# Nanobody edits against a YCII-related domain-containing protein

Target, a YCII-related domain-containing protein from Actinomycetes: MTAPSLPHNDTVFVLTVTYNAPLKRVDELLQAHRDWLDSHFSSGLFLASGPRVPRTGGVILARAADRADVEALILTDPFVLGGVAYYDIVQFHPTRGPFAEPLVTGATVEQA

Starting nanobody, numbered sequentially along the chain: QVQLVESGGGLVQAGGSLRLSCAASGRGVTTLMIGWFRQAPGKERDIVAAIILRDDSTYYADSVKGRFTISRDNAKNTVYLQMNSLKPEDTAVYYCNAYWINALGTPIRNSWGQGTQVTVSS

Structure prediction before any mutation:
């Protein structure tokens, strides 16, 4: 029996970043964007990210209780402030698969 | 969708001031951020300033800090850019930009205004 967890309001957000400027302009902001990502990985808000294939943007997985906080957060992305990208958001409840529970709880999984 | 109308541009001598306005309108949408970008001839469009409407937090490009102030009208969905101590290098077309969502909150989109010319003569 899984112990009753705290009621989790958290859901997972798939944040799709789409570039709307030449890659040269995007690359000029790339380090600032990575620093921004790193701060949110450190806080646990971002779970994973990576470039799209082909390189038309990126994807970020985030976990949060309040959608409005995610909406506000992405506006501080150096890509957004620099005018080189826009976001789409898909919010979902992970219910199946080996990562469904860790995604919702935000727990760091230790390798055995 | 959000429509944006800029105004307030013009010709001004160096050291002068201008105030730009950006009026945002749209049905069934919530505007999250309004910003100002500028594009000088032969250059890329660059951010100048932005305001996040949830908490009025602001961002400024280093080149304009201390000279420009972004603000909004409490009673209207209008954002202003007060530009003081203008320099010839501030000459550009200034564009208003808004990030917004519909009532259900997905996807986030942006809209651009038509642009307003600011010319600073030496």
């Amino acid at each position: 029996m899984t112990a009753p967890s705290l009621p989790h309001n958290d859901t997972v957000f798939v944040l799709t970043v789409t570039y709307n400027a030449p890659l040269k302009r995007v690359d000029e902001l790339l380090q600032a964007h990575r620093d921004w990502l790193d701060s949110h990985f450190s806080s646990g808000l971002f779970l994973a990210s990576g470039p799209r294939v082909p390189r038309t943007g990126g994807v970020i997985l985030a976990r949060a209780a309040d959608r409005a906080d995610v909406e506000a957060l992405i506006l501080t992305d150096p890509f957004v402030l620099g005018g080189v990208a826009y976001y789409d958001i898909v919010q979902f409840h992970p219910t199946r698969g080996p990562f469904a529970e860790p995604l919702v709880t935000g727990a760091t999984v230790e390798q055995a | 969708q959000v429509q944006l109308v800029e105004s307030g541009g013009g010709l001004v001598q160096a050291g002068g001031s201008l105030r730009l306005s950006c009026a945002a309108s749209g049905r069934g949408v919530t505007t999250l951020m309004i910003g100002w970008f500028r594009q000088a001839p032969g250059k890329e469009r660059d951010i100048v300033a932005a305001i996040i409407l949830r908490d009025d937090s602001t961002y400024y490009a280093d080149s304009v800090k201390g000279r420009f102030t972004i603000s909004r009208d409490n009673a209207k969905n209008t954002v202003y850019l007060q530009m003081n101590s203008l320099k010839p290098e501030d000459t550009a077309v200034y564009y208003c930009n808004a990030y917004w969502i519909n009532a259900l909150g997905t996807p986030i989109r942006n809209s651009w205004g038509q642009g307003t010319q600011v010319t600073v003569s030496s």

All structures and outcomes here came from computational prediction and may not reflect real binding.

## M33P, I52D and G105Y

Following M33P in CDR1, I52D in CDR2 and G105Y in CDR3, the binder was predicted to bind less tightly than the starting design. Neither could be placed reliably on the target, so no contacts explained the difference. The starting design remained the template.

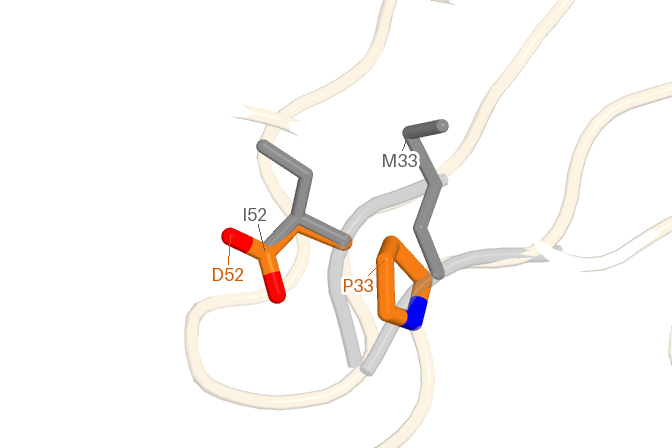
M33P and I52D with the old binder overlaid on the new pose, old side chains gray and new ones orange; target residues, blue in these close-ups, are too distant to appear. Throughout, dashed lines are the polar contacts of just the one model drawn; a bond that most other predictions lack is treated as absent in the text.

## R54P

The R54P variant was predicted to bind less avidly than the template. Proline removed a positive charge from CDR2 and restricted its backbone, but with both poses uncertain, the loss could not be traced to a contact.

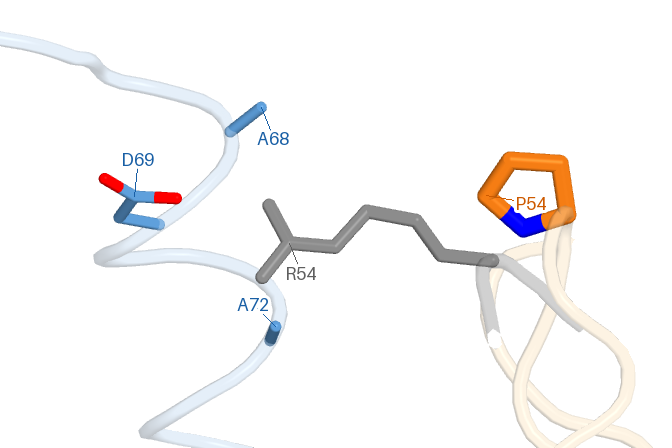
R54P with target Ala68, Asp69 and Ala72.

## R54D and T106K

The predicted consequence of R54D and T106K was weakened binding. The pair reversed a charge in CDR2 and added a positive one to CDR3. The binder still had no dependable position on the target, and the template stayed unchanged.

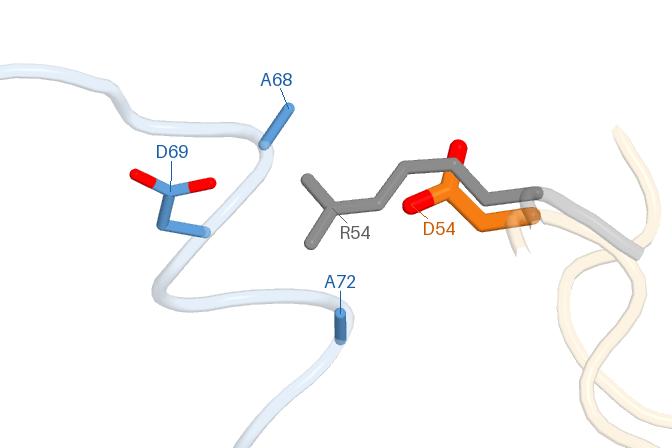
R54D with target Ala68, Asp69 and Ala72.

## T31I, I101V and G105R

T31I in CDR1, with I101V and G105R in CDR3, strengthened the modelled interaction. The binder now took a defined pose. Its new Arg105 formed a salt bridge with target Glu71 and a backbone hydrogen bond to target Arg67, although it also sat near that residue's like charge. Binder Ile31 and Val101 made no consistent contact.

Pairing with an acidic side chain on the target's helix may have helped anchor CDR3, but the edits came together and none could be credited alone. This variant became the template.

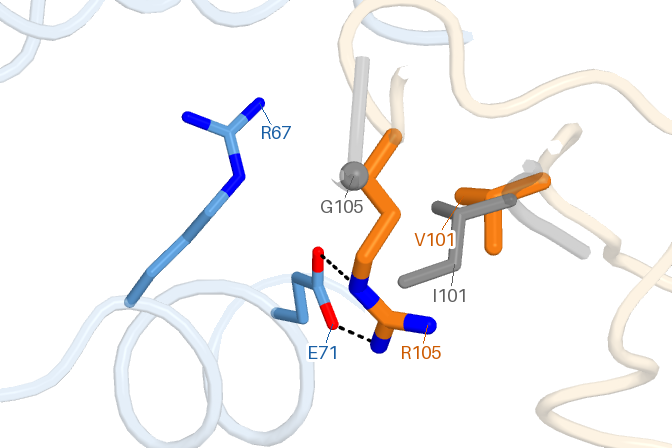
G105R and I101V with target Arg67 and Glu71.

## L32R, Y99F and R105L

For L32R, Y99F and R105L, the computed verdict was a large loss, and the pose became uncertain. In the template, binder Leu32 in CDR1 rested against target Leu75. Binder Tyr99 in CDR3 lay against target Leu75 and Val80 and hydrogen-bonded to the backbone of Val80 and Ala85.

The edits put a charge at a greasy contact, removed the tyrosine hydroxyl and took away the binder's partner for target Glu71. Any of these could have contributed.

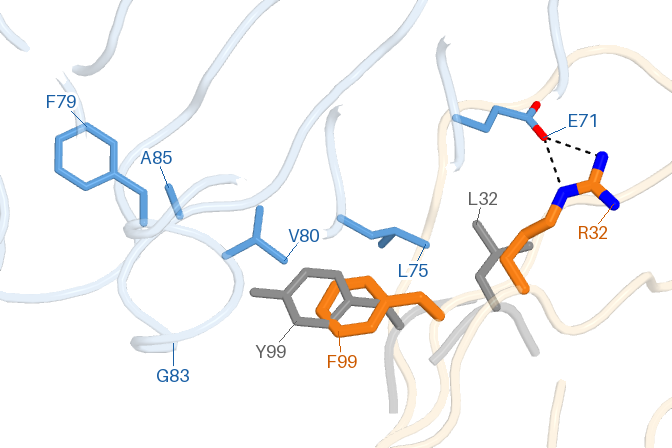
Y99F and L32R with target Glu71, Leu75, Phe79, Val80, Gly83 and Ala85.

## L104D

The L104D variant was expected to associate with the target as readily as the template. Binder Leu104 in CDR3 had only grazed target Arg67, and the aspartate found no lasting partner despite its complementary charge. The position seemed peripheral, and the edit was not kept.

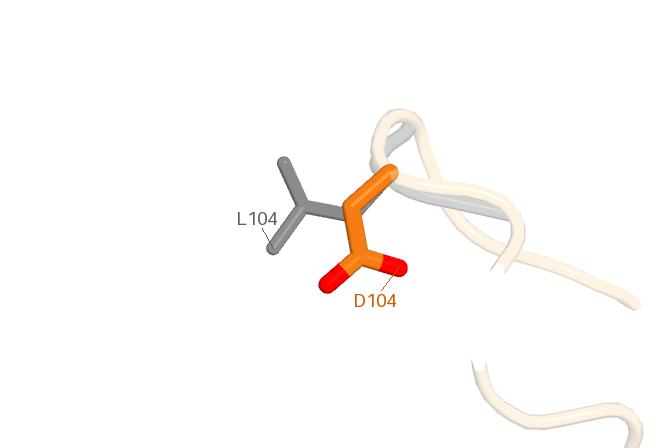
L104D, with no target residue near enough to be drawn.

## I52Y, Y99D and I108V

With I52Y, Y99D and I108V, the binder was predicted to bind less tightly, and it no longer docked convincingly. Binder Ile52 had touched target Leu75. Binder Ile108 in CDR3 had nestled against target Ile74 and Ile89 while pairing backbone to backbone with Tyr87 on the target's strand.

Valine offered less nonpolar surface there, tyrosine added bulk at 52, and aspartate replaced the ring at 99 with a charge. Their separate costs were unresolved.

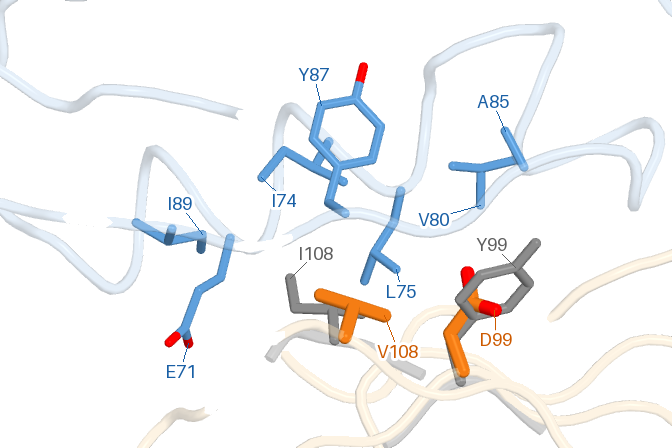
Y99D and I108V, overlaid on the template's pose, with target Glu71, Ile74, Leu75, Val80, Ala85, Tyr87 and Ile89.

## T106E

The T106E variant was expected to bind about as well as the template. Binder Thr106 in CDR3 had shared a backbone hydrogen bond with target Ile89, whereas the glutamate formed a salt bridge with target Arg67. Meanwhile binder Arg109 lost its packing against target Tyr86, its hydrogen bond to the Tyr87 backbone and its salt bridge with Asp88. The new charge pair may have offset the looser hold on the strand. The template kept Thr106.

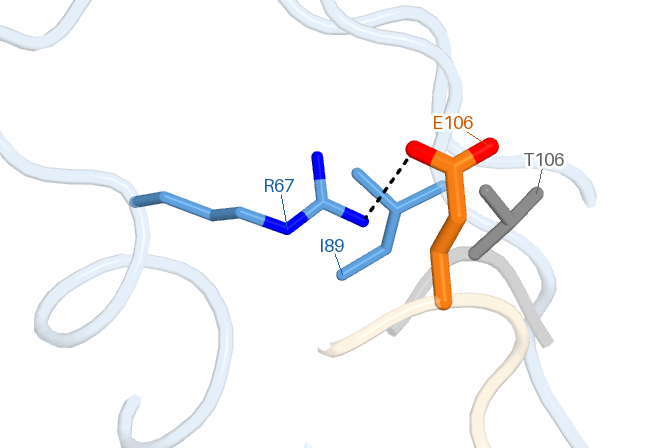
T106E with target Arg67 and Ile89.

## M33E, I52V and I108L

The expected consequence of M33E, I52V and I108L was greatly weakened binding, with no reliable pose. Binder Met33 had lain against target Leu75 and Leu81, a nonpolar surface that would poorly accommodate glutamate. The other edits stayed hydrophobic but changed the shapes meeting target Leu75, Ile74 and Ile89. Burying a charge was a plausible cause, though it was not tested alone.

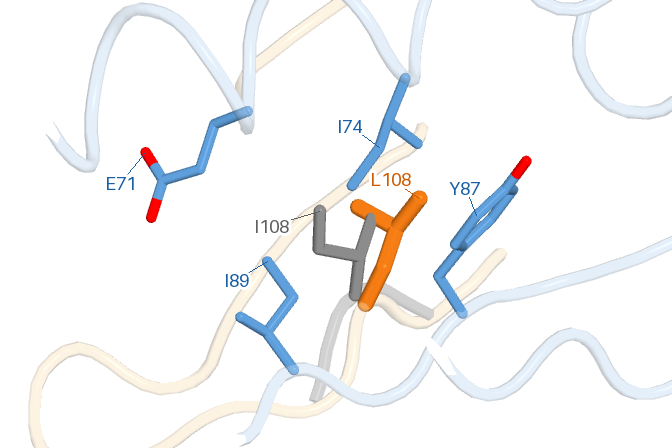
I108L, overlaid on the template's pose, with target Glu71, Ile74, Tyr87 and Ile89.

## T106L and I108E

T106L and I108E weakened the predicted interaction and left the binder's placement in doubt. Both original residues had bonded to the backbone of the target's strand. Glutamate at binder position 108 also brought a charge to the spot between target Ile74 and Ile89, which may have unsettled that pairing. The leucine's share was unknown.

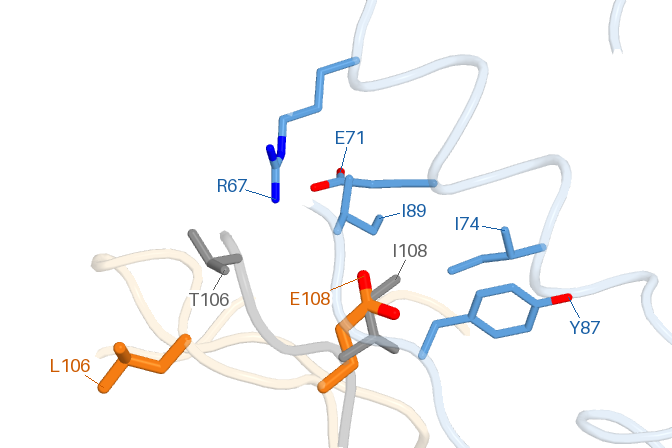
I108E and T106L with target Arg67, Glu71, Ile74, Tyr87 and Ile89.

## I52T

For I52T, the computed verdict was a gain. Binder Thr52 in CDR2 leaned on target Leu75 just as the isoleucine had, so the contacts did not explain the improvement. Threonine is similarly branched but smaller and more polar, which might suit the rim of a hydrophobic patch. This variant became the template.

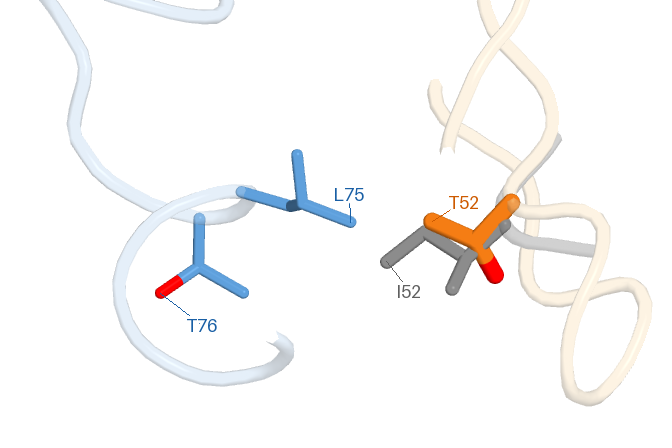
I52T with target Leu75 and Thr76.

## M33I and Y99I

The variant with M33I and Y99I was expected to associate far less readily than the template, and its pose was unresolved. Binder Met33 had covered target Leu75 and Leu81, while binder Tyr99 had touched target Val80 and bonded to the backbone of Val80 and Ala85. Isoleucine has neither methionine's flexible reach nor tyrosine's ring and hydroxyl, so hydrophobicity alone was apparently not enough at one or both positions.

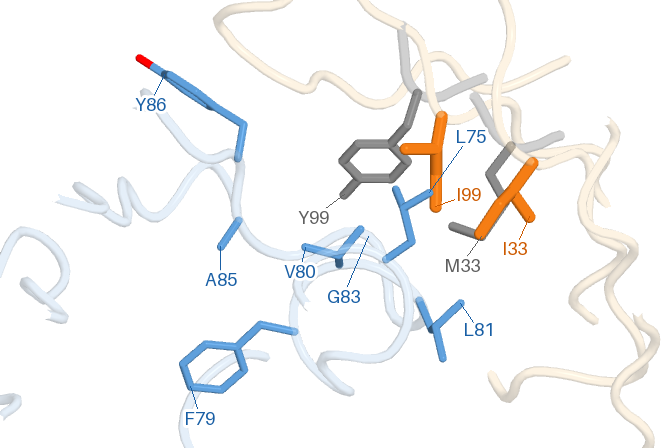
Y99I and M33I with target Leu75, Phe79, Val80, Leu81, Gly83, Ala85 and Tyr86.

## L32F, Y99F and R105F

Following L32F, Y99F and R105F, the binder was predicted to bind much less tightly, with no trustworthy pose. The phenylalanines enlarged the side chain facing target Leu75, removed the hydroxyl available to the target's backbone and eliminated the charge paired with target Glu71. Both variants carrying Y99F fared badly, but both also changed binder Leu32 and Arg105, so the hydroxyl's importance remained an inference.

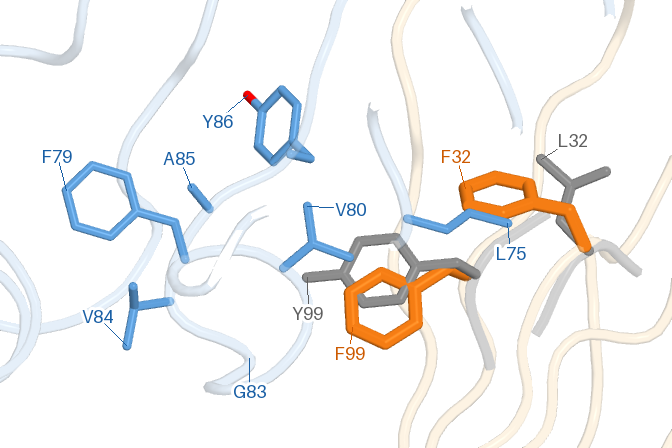
Y99F and L32F, overlaid on the template's pose, with target Leu75, Phe79, Val80, Gly83, Val84, Ala85 and Tyr86.

## Y99D

The Y99D variant was predicted to bind far less avidly than the template. This edit alone was enough to lose the defined pose. Aspartate is too short to reproduce tyrosine's packing against target Val80, and it cannot donate a hydrogen bond to backbone carbonyls. The site probably needed a large, neutral side chain with a polar tip.

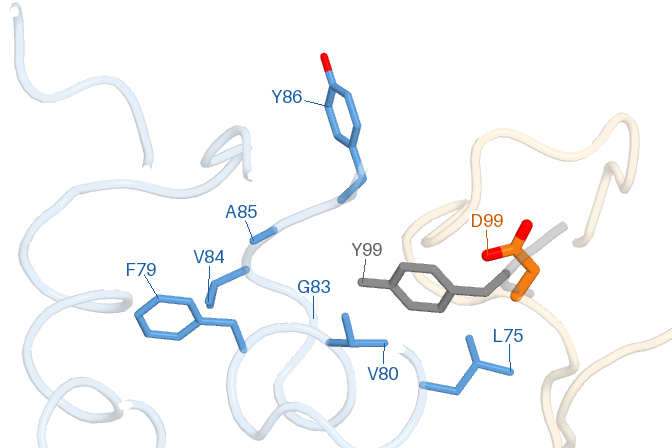
Y99D with target Leu75, Phe79, Val80, Gly83, Val84, Ala85 and Tyr86.

## T106R

The modelled consequence of T106R was weakened binding. Binder Arg106 kept the backbone bond with target Ile89 and gained a salt bridge with target Asp88. However, binder Arg109 lost its own bridge to Asp88 and its bond to the target's Tyr87 backbone. Binder Arg105 came close to the like charge of target Arg67, and binder Thr52 left target Leu75.

The new arginine seemed to take over an existing partner while crowding positive charges together, unlike the glutamate tolerated here.

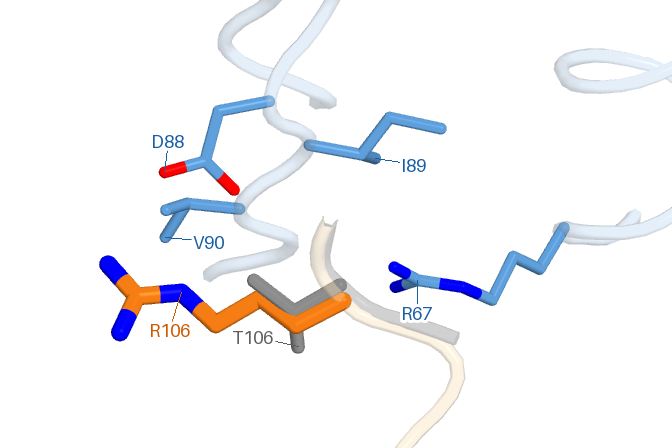
T106R with target Arg67, Asp88, Ile89 and Val90.

## R109Y

R109Y weakened the predicted interaction. Binder Arg109 in CDR3 had engaged target Tyr86, Tyr87 and Asp88, whereas the tyrosine held no stable contact. Binder Thr106 traded its backbone pairing with target Ile89 for packing and other hydrogen bonds to Ile89 and Asp88. Binder Tyr99 lost its bond to target Ala85, and binder Thr52 its contact with target Leu75. The rearrangement apparently did not make up for arginine's reach and charge.

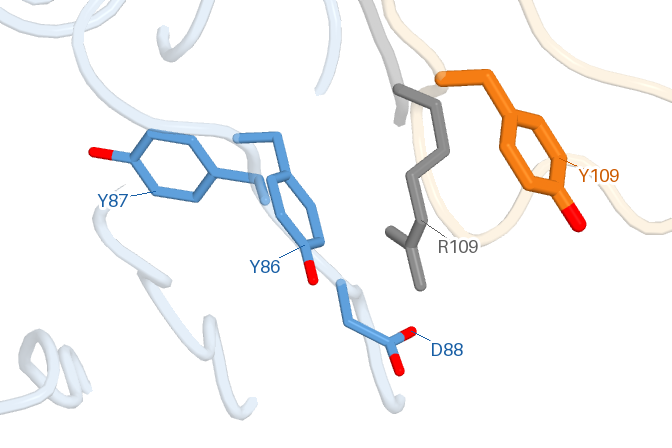
R109Y with target Tyr86, Tyr87 and Asp88.

## L32M

For L32M, the computed verdict was neutral. Binder Met32 kept the leucine's contact with target Leu75 and also reached target Glu71, while binder Thr52 slipped off Leu75. A flexible nonpolar side chain seemed an even exchange, and the template retained Leu32.

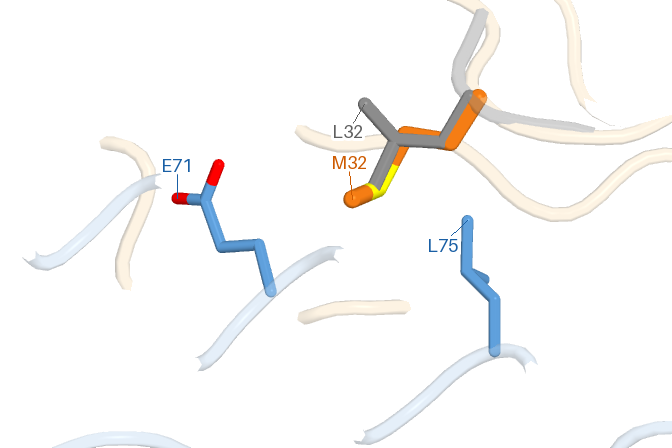
L32M with target Glu71 and Leu75.

## R105Y

The R105Y variant was expected to associate much less readily than the template, and it could not be docked with confidence. Tyrosine cannot replace the salt bridge from binder Arg105 to target Glu71. This single edit, in line with the variants carrying leucine or phenylalanine here, suggested that the positive charge helped hold the pose.

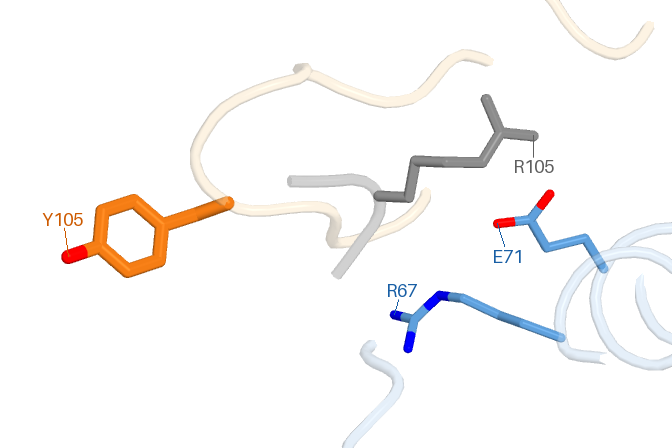
R105Y, overlaid on the template's pose, with target Arg67 and Glu71.

## A50I and P107T

Following A50I and P107T, the binder was predicted to bind much more tightly. In CDR2, Ala50 had made no persistent contact, but Ile50 reached target Leu81. In CDR3, Pro107 had only brushed target Tyr87 and Asp88, whereas Thr107 hydrogen-bonded to the Tyr87 backbone and both bonded to and lay against Asp88.

Elsewhere, binder Glu44 gained a salt bridge with target Lys24, and binder Tyr99 and Asn110 engaged target Gly83. Contacts from binder Phe37, Asp46 and Ile47 to target Gly83, Arg25 and Leu81, respectively, were lost. Added nonpolar bulk and hydrogen bonding that proline cannot offer were both plausible benefits, though neither was isolated. Both edits were kept.

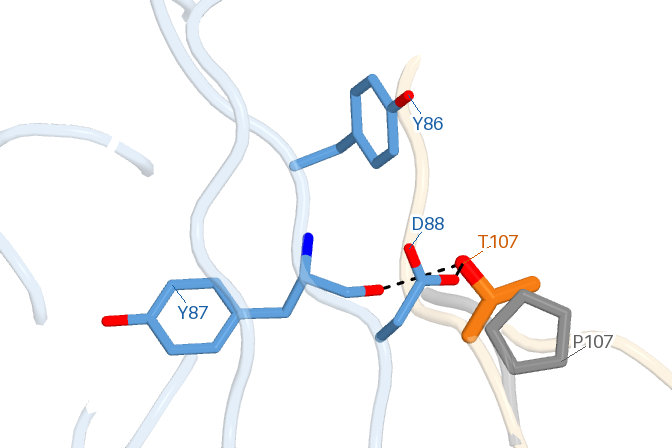
P107T with target Tyr86, Tyr87 and Asp88.

## The best design

The best design carried T31I, A50I, I52T, I101V, G105R and P107T. It had a confidently modelled interface and was predicted to bind far better than the start.

Its sequence: QVQLVESGGGLVQAGGSLRLSCAASGRGVTILMIGWFRQAPGKERDIVAIITLRDDSTYYADSVKGRFTISRDNAKNTVYLQMNSLKPEDTAVYYCNAYWVNALRTTIRNSWGQGTQVTVSS

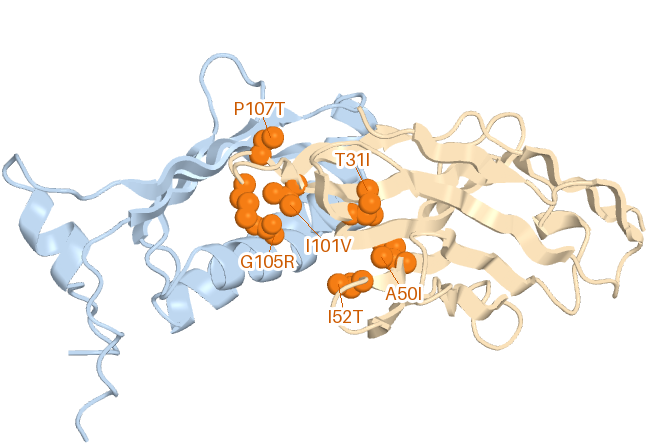
The whole complex, with the target pale blue, the binder pale orange and the side chains that differ from the start as orange spheres.

## What this target wants from a binder

The predictions favored a CDR3 running along the target's strand from Ala85 to Ile89. Binder Thr106 and Ile108 paired with its backbone, Ile108 also filled the space by target Ile74 and Ile89, and Thr107 supplied a small hydrogen-bonding side chain. Arginines at binder positions 105 and 109 matched target Glu71 and Asp88. Position 99 favored tyrosine, which touched target Val80 and Gly83 and bonded to the Ala85 backbone.

The target's helical patch of Leu75, Val80 and Leu81 favored nonpolar cover: leucine or methionine at binder position 32, methionine at 33 and probably isoleucine at 50. Threonine was preferred to isoleucine at 52, although it made no contact in the best design. Binder Asn110 added hydrogen bonds to target Asn20 and Gly83. In the framework, binder Phe37 and Trp112 rested on target Gly82 and Gly83, and binder Glu44 and Arg45 met target Lys24 and Arg25.

The predictions argued against aspartate at binder position 99, tyrosine in place of Arg105 or Arg109, and an extra arginine at 106. Less directly, since these edits came in combinations, they also disfavored charges at 32, 33 and 108 and reshaped side chains at 33, 99 and 108.